# Mutating a minibinder against a Propionivibrio GreA/GreB family elongation factor

Target sequence: MQRMVPNKLLTCVSALDKSRLEALIEREFADRALSSSAIKVLHRLRTADLVVQPDDVPRDLVTMNSTVRLVDPIGCEEWELTLVYPEEHDPEENCWSILSTVGAEVFGHRIYQPTRAKRPDSESASWVVADIPFQPEARNWMTM

Starting binder sequence: MSEKDKKIIREAYEAFLETMEEAEERDLSLEELVELFKEKLSERGSPEEIKEYFKRKAKDPSYDEGAHQYLIQMFQALAEELEEEEEEEEEESQ

This is the structural model for those sequences.
Amino acid sequence: MQRMVPNKLLTCVSALDKSRLEALIEREFADRALSSSAIKVLHRLRTADLVVQPDDVPRDLVTMNSTVRLVDPIGCEEWELTLVYPEEHDPEENCWSILSTVGAEVFGHRIYQPTRAKRPDSESASWVVADIPFQPEARNWMTM
Amino acid sequence: MSEKDKKIIREAYEAFLETMEEAEERDLSLEELVELFKEKLSERGSPEEIKEYFKRKAKDPSYDEGAHQYLIQMFQALAEELEEEEEEEEEESQ
Repeated sequence: MQRMVPNKLLTCVSALDKSRLEALIEREFADRALSSSAIKVLHRLRTADLVVQPDDVPRDLVTMNSTVRLVDPIGCEEWELTLVYPEEHDPEENCWSILSTVGAEVFGHRIYQPTRAKRPDSESASWVVADIPFQPEARNWMTM
Repeated sequence: MSEKDKKIIREAYEAFLETMEEAEERDLSLEELVELFKEKLSERGSPEEIKEYFKRKAKDPSYDEGAHQYLIQMFQALAEELEEEEEEEEEESQ
């Protein structure tokens, strides 16, 4: 058997993102049922293989407030978006809430990992994380 | 890129995504992950055509494997397992 599957297939989340997102979901859904996006996010937070301190976050991990470049290698399209908290949701500026379908689909993915993200104004359905032009943890901007 | 190639790539990505989604709910060893991927591929219309396509692409130095990196690595692991099985069968038949 060849070497073990690369570590980037292990799911990972920063301890800071985990704490903040669990608090957000608890607050936003205190008196209503969890949305499907919230269930997906919470599941990833609670089942992550690795929970790391912000300083130890891999540079290829999509985290909160990251700007992510997605590519559709079949349709040759690109899509740049920023993963934000709900208060900053603005799809026309490509700022997608973690609780939106798009945000929930990209959170916690690694560079080159396929996603089920869907861009509303495109028929492309094969979006792969290609790059993370801005990751707060790499810039030590965790207070953003 | 041909329409046939596009279909092959879409089917491979779908099998991969289904594999990783199911693996997220299970604690799988590498061998179990490869077997699950093999099962998801077998659910596609032309699983051998998909395997052969990526086997060729993994050997093509001009192929940009960046966006396909995870997929190529999975097909390489599957191909190596199949080659080991074939070598064992040939040795037993000699």

The site on the elongation factor includes an N-terminal stretch from Arg3 to Leu10, a helical face bearing His43, Arg44 and Thr47, and loops containing Pro73, Ile74 and Tyr112 through Arg116. The 94-residue binder meets it mainly with helix 1 and the start of helix 5. All structures and binding outcomes here are computational predictions, not measurements. Mutations always refer to the binder, and each variant is compared with the working design, the best one so far.

## Y13M+E24D+E31D+Q73E

Y13M+E24D+E31D+Q73E leaves the calculated outcome essentially unchanged. In helix 1, Met13 keeps the tyrosine's contacts with target Pro114 and Val128 but trades Pro73 for Ser126. The shorter Asp24 gives up a salt bridge to target Arg44 and rests against His43. Binder Asp31 makes no lasting contact and Glu73 only grazes the target. The starting design is retained.

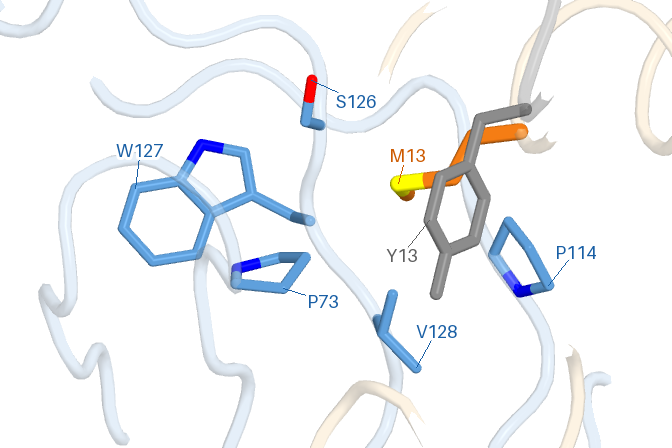
Y13M near target Pro73, Pro114, Ser126 and Val128, with the old side chain gray, the new one orange and target residues blue. Dashes in these pictures mark polar contacts in a single prediction; the text follows the consensus of the predictions, so the two can differ.

## F16L+M20L+E24K+G66L

The calculation disfavors F16L+M20L+E24K+G66L. No reliable binding mode emerges, and the variant is dropped. Previously, binder Phe16 lay against target Pro114, while Met20 and Gly66 were peripheral. Lysine at position 24 replaces the salt-bridge partner of target Arg44 with a like charge, a plausible but unisolated cause.

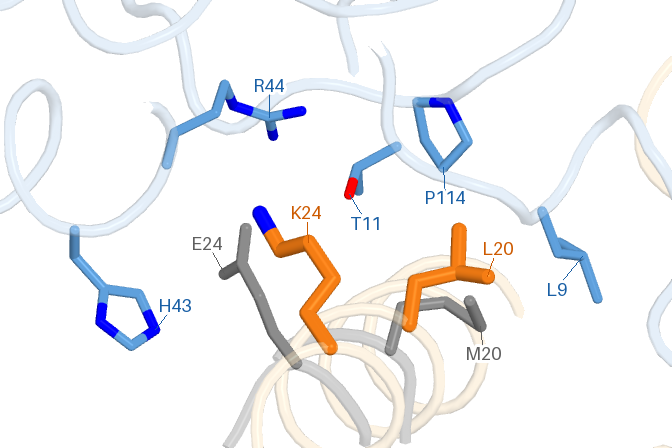
E24K and M20L with target Leu9, Thr11, His43, Arg44 and Pro114.

## Y13M+E31D+A67P+E81F

Y13M+E31D+A67P+E81F is favored by the calculation and becomes the working design. The binder shifts, and its flexible, nonpolar Met13 now reaches target Ser126 as well as Pro73, Pro114 and Val128. Binder Tyr70 exchanges target Lys8 for Val71 and Ala130. Pro67 loses the alanine's contact with target Pro73, and neither Asp31 nor Phe81 engages steadily. Proline may stiffen its loop, but no single mutation can be credited.

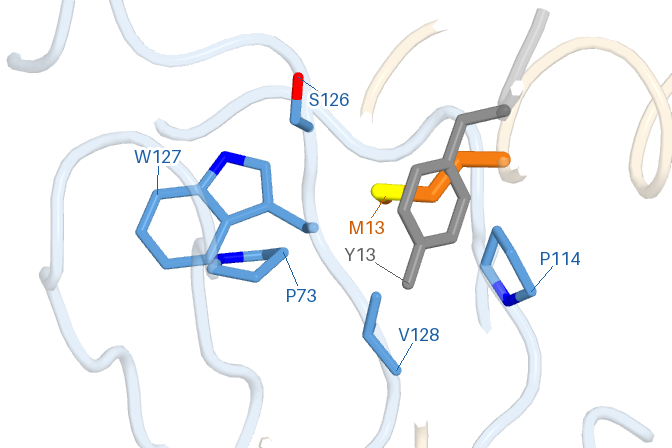
Y13M beside target Pro73, Pro114, Ser126, Trp127 and Val128.

## E14Q+F16V+E24D+E84Q

The calculation favors E14Q+F16V+E24D+E84Q, and all four mutations are carried forward. This time Asp24 keeps the salt bridge to target Arg44, lies against that residue and adds a backbone hydrogen bond with Thr47. The smaller Val16 still covers target Pro114 but releases Gln113. Gln14 and Gln84 surrender salt bridges to target Arg116 and Arg3, respectively, so those pairs appear dispensable.

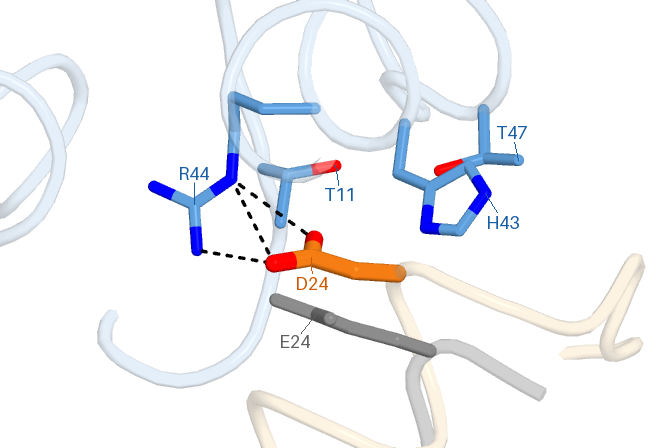
E24D among target Thr11, His43, Arg44 and Thr47.

## E25Y+R26I+V34I+Y70L

E25Y+R26I+V34I+Y70L is strongly disfavored and is discarded. In helix 5, Leu70 retains the tyrosine's target neighbors Val71, Tyr112 and Ala130 and adds Val128, which binder Met13 loses. Binder Leu33 also leaves target Leu9, while positions 25, 26 and 34 make no stable contact. Leucine may replace the broad aromatic ring poorly, although the contacts hardly account for so large a drop.

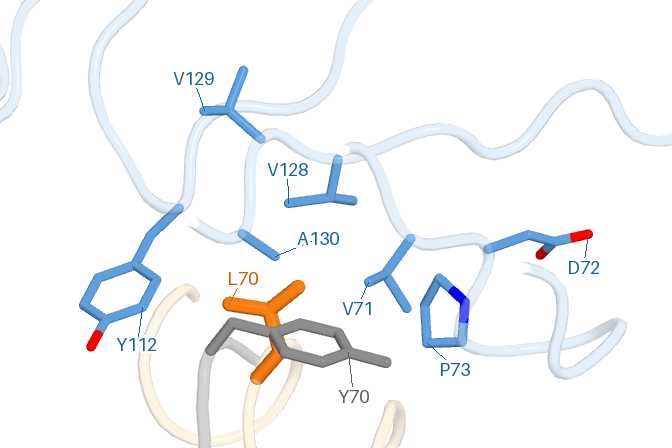
Y70L with target Val71, Pro73, Tyr112, Val128 and Ala130.

## M1A+D24N+R26H+F37W

For M1A+D24N+R26H+F37W, the calculation is unfavorable, and the working design stands. Neutral Asn24 loses both the salt bridge to target Arg44 and the backbone hydrogen bond with Thr47. Binder Ala1, His26 and Trp37 have no persistent partners. The missing charge is a likely contributor, apparently not offset by a new contact between binder Met20 and target Pro114.

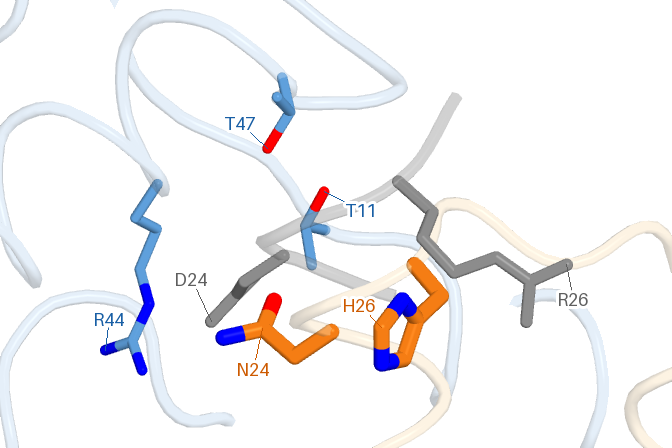
D24N and R26H near target Thr11, Arg44 and Thr47.

## M1E+Q14R

The calculation strongly disfavors M1E+Q14R. It yields no dependable placement of the binder, and neither mutation is kept. Met1 had only brushed target Pro73, and Gln14 target Arg116. An arginine at position 14 could repel Arg116, but its effect cannot be separated from that of the N-terminal change.

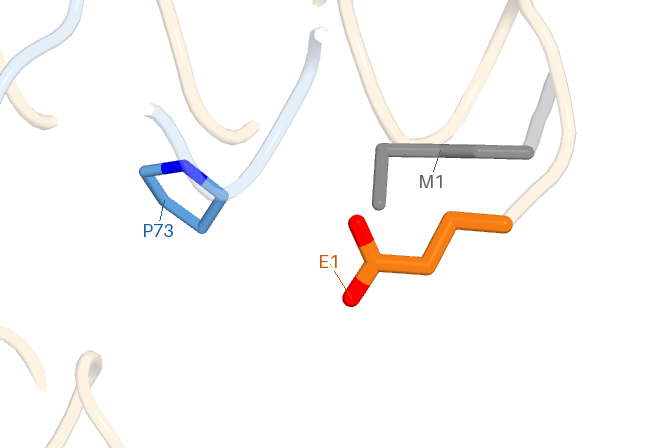
M1E and target Pro73.

## L30P+H68F

L30P+H68F is favored, and the pair enters the working design. Pro30 in helix 2 preserves the leucine's contact with target Val5. In the loop before helix 5, Phe68 settles against target Pro73, which histidine scarcely reached. An aromatic face suits a proline ring and may explain part of the gain. The binder also shifts: its Gln69 regains target Tyr112, and its Tyr70 picks up Leu9 and Gln113 while leaving Val71.

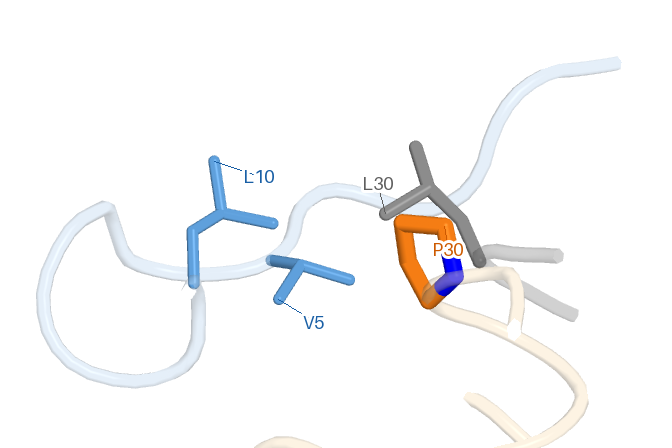
L30P beside target Val5 and Leu10.

## A77I+Q84W

A77I+Q84W is disfavored by the calculation and set aside. The larger Ile77 in helix 5 reaches target Pro6 and Lys8. However, Trp84 loses the glutamine's packing with target Met1 and Arg3 and its hydrogen bond to Arg3. Binder Phe81 also loses a backbone hydrogen bond with Arg3. Added nonpolar contact seemingly fails to repay these polar losses.

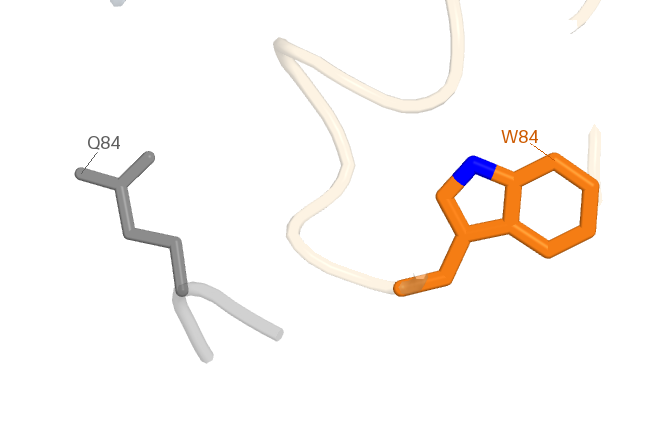
Q84W, with the old binder overlaid on the new pose and no target residue close enough to draw.

## D64A+L82I

The calculation favors D64A+L82I, which is adopted. Neither position, in helices 4 and 5, holds a steady target contact before or after, so any benefit is probably indirect. Elsewhere, binder Asp24 and Arg26 gain backbone hydrogen bonds with target His43, and Asp27 meets Thr47. In exchange, Asp24 loses its bond with target Thr47, and Phe81 leaves Arg3.

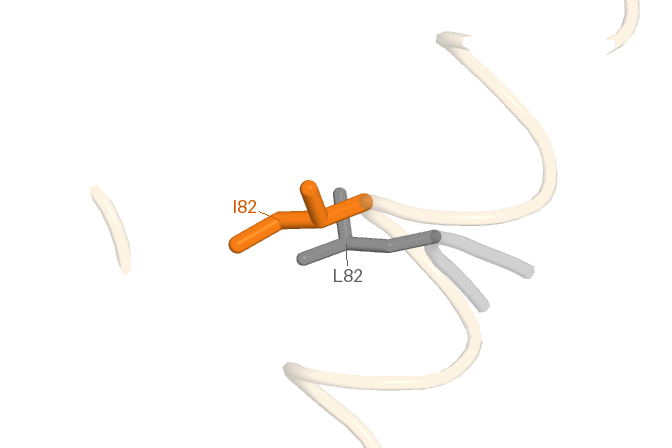
L82I, with no target residue near enough to be shown.

## K6D+E21R+L28W+Q84S

K6D+E21R+L28W+Q84S is heavily disfavored. The variant has no credible predicted pose and is abandoned. Binder Lys6 had rested on target Ile74 and Glu21 had formed a salt bridge with Arg116, whereas Leu28 and Gln84 were marginal. Arg21 would face a like charge, and Asp6 lacks lysine's long aliphatic stem. Either could contribute.

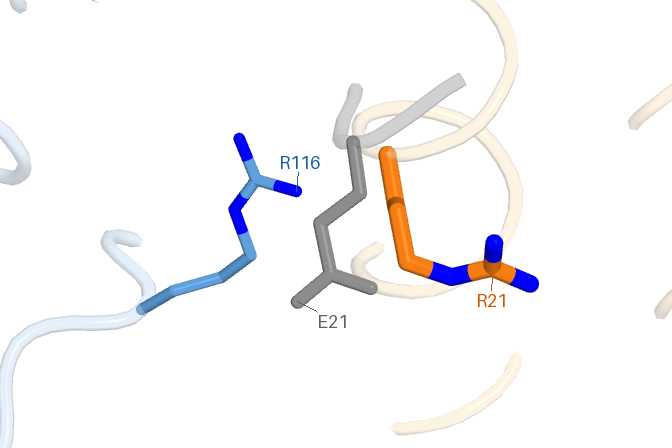
E21R and target Arg116.

## E21D

On its own, E21D is favored by the calculation and joins the working design. Like glutamate, Asp21 in helix 1 lies against target Arg116 and forms a salt bridge with it. The contacts therefore do not explain the gain, although a shorter side chain may sacrifice less flexibility in forming the same pair.

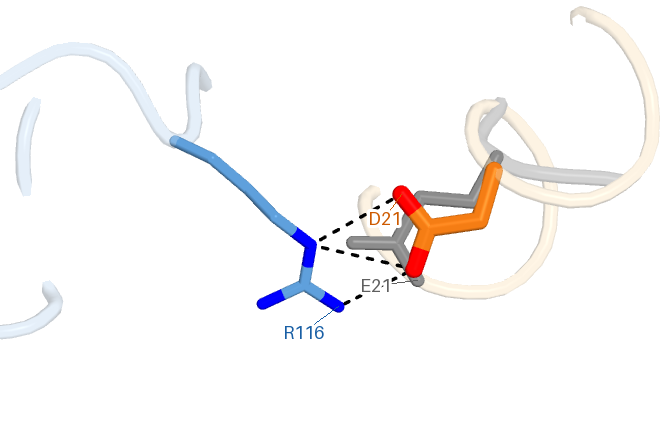
E21D next to target Arg116.

## A23M+E65N

The calculation is indifferent to A23M+E65N, so neither mutation is retained. Met23 in helix 1 keeps the alanine's backbone hydrogen bond with target His43 and extends to Thr11, without evident benefit. Asn65, like the glutamate, only skims target Tyr112.

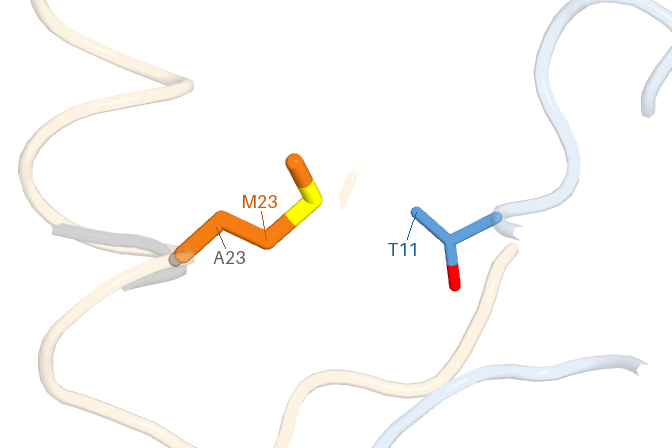
A23M with target Thr11.

## E65N+Q73E

E65N+Q73E is neither favored nor disfavored, and the working design stays. Binder Asn65 remains at the fringe of target Tyr112. Binder Glu73 contacts target Pro6 and Lys8 just as the similarly shaped glutamine does, and its charge produces no salt bridge to the lysine.

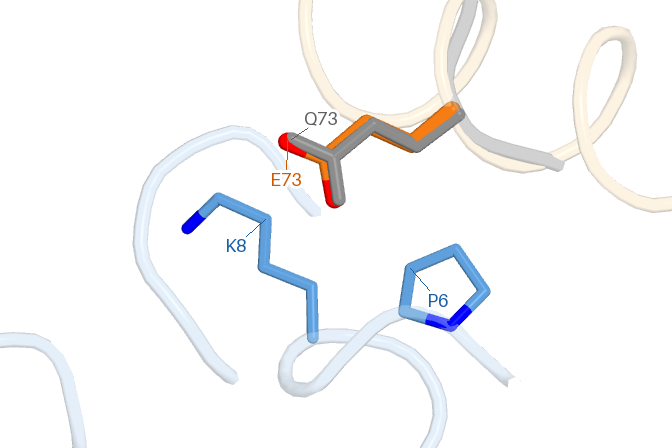
Q73E beside target Pro6 and Lys8.

## L17D+D24E+R26T+D27Y

The calculation weighs heavily against L17D+D24E+R26T+D27Y, and it is not kept. Asp17 retains target Arg116 but loses the leucine's packing with Pro114 and Thr115. Thr26 loses the backbone hydrogen bond with target His43. Glu24 still pairs with target Arg44, and Tyr27 still meets Thr47. Replacing a nonpolar residue with a charge at position 17 is a plausible main cause, though it is not tested alone.

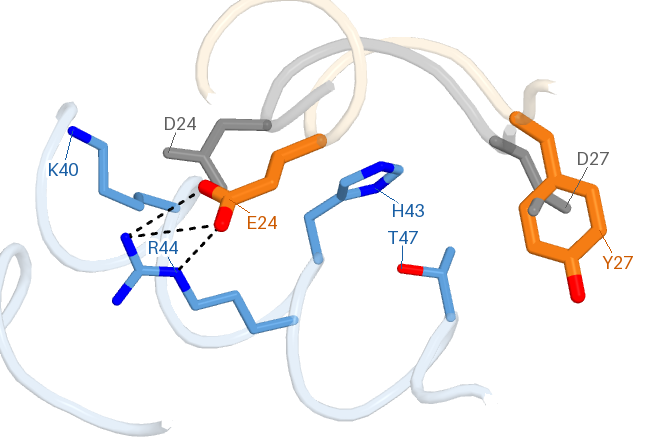
D24E and D27Y with target Lys40, His43, Arg44 and Thr47.

## D24N+R26H

D24N+R26H is disfavored by the calculation, leaving the working design unchanged. Asn24 keeps its backbone hydrogen bond with target His43 but loses Lys40 and the salt bridge to Arg44, while His26 loses its own bond with His43. Relief from the like charge of nearby target Glu105 apparently does not compensate. The pair is thus unfavorable even without M1A and F37W.

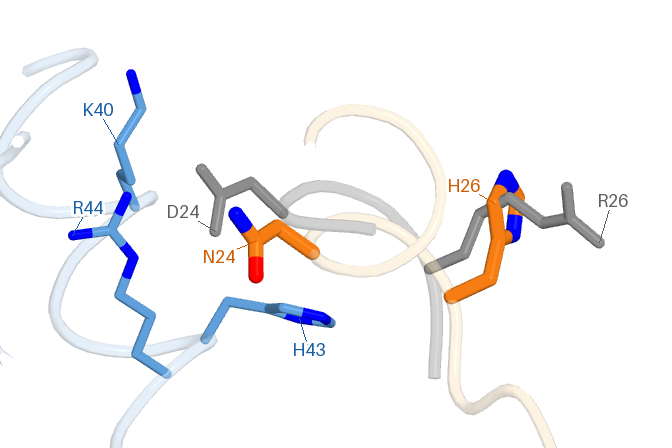
D24N and R26H near target Lys40, His43 and Arg44.

## Final design and target preferences

The best design is the working design established by E21D. It is strongly favored over the start, and its interface is predicted with confidence.

Final binder sequence: MSEKDKKIIREAMQAVLETMDEADERDLSPDELVELFKEKLSERGSPEEIKEYFKRKAKDPSYAEGPFQYLIQMFQALAEFIEQEEEEEEEESQ

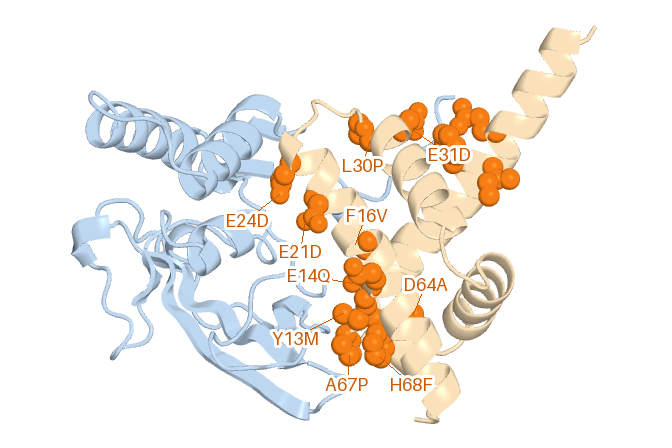
The final complex, with the target pale blue, the binder pale orange and side chains that differ from the start as orange spheres.

The predictions favor a largely nonpolar center. Binder Met13, Val16 and Leu17 surround target Pro114, and the long side chains of Lys6, Ile9 and Arg10 cover Ile74. Binder Pro67 and aromatic Phe68 meet target Pro73, Tyr70 spans Lys8, Leu9 and Tyr112 through Pro114, and Pro30 sits against Val5 and Leu10.

Around this center, the predictions favor short acids facing target arginines: Asp21 with Arg116, the best-isolated preference, and Asp24 with Arg44. Target Arg3 pairs with binder Asp31 and hydrogen-bonds to Gln84, while target His43 makes backbone hydrogen bonds with binder residues 23, 24 and 26.

Changes to avoid, on the evidence of combined mutations, are positive charge at binder positions 14, 21 and 24, an acid at 17, loss of the ring at 70, replacement of Arg26 and bulk at 84. Extra contact alone, as at positions 23 and 77, does not ensure better predicted binding.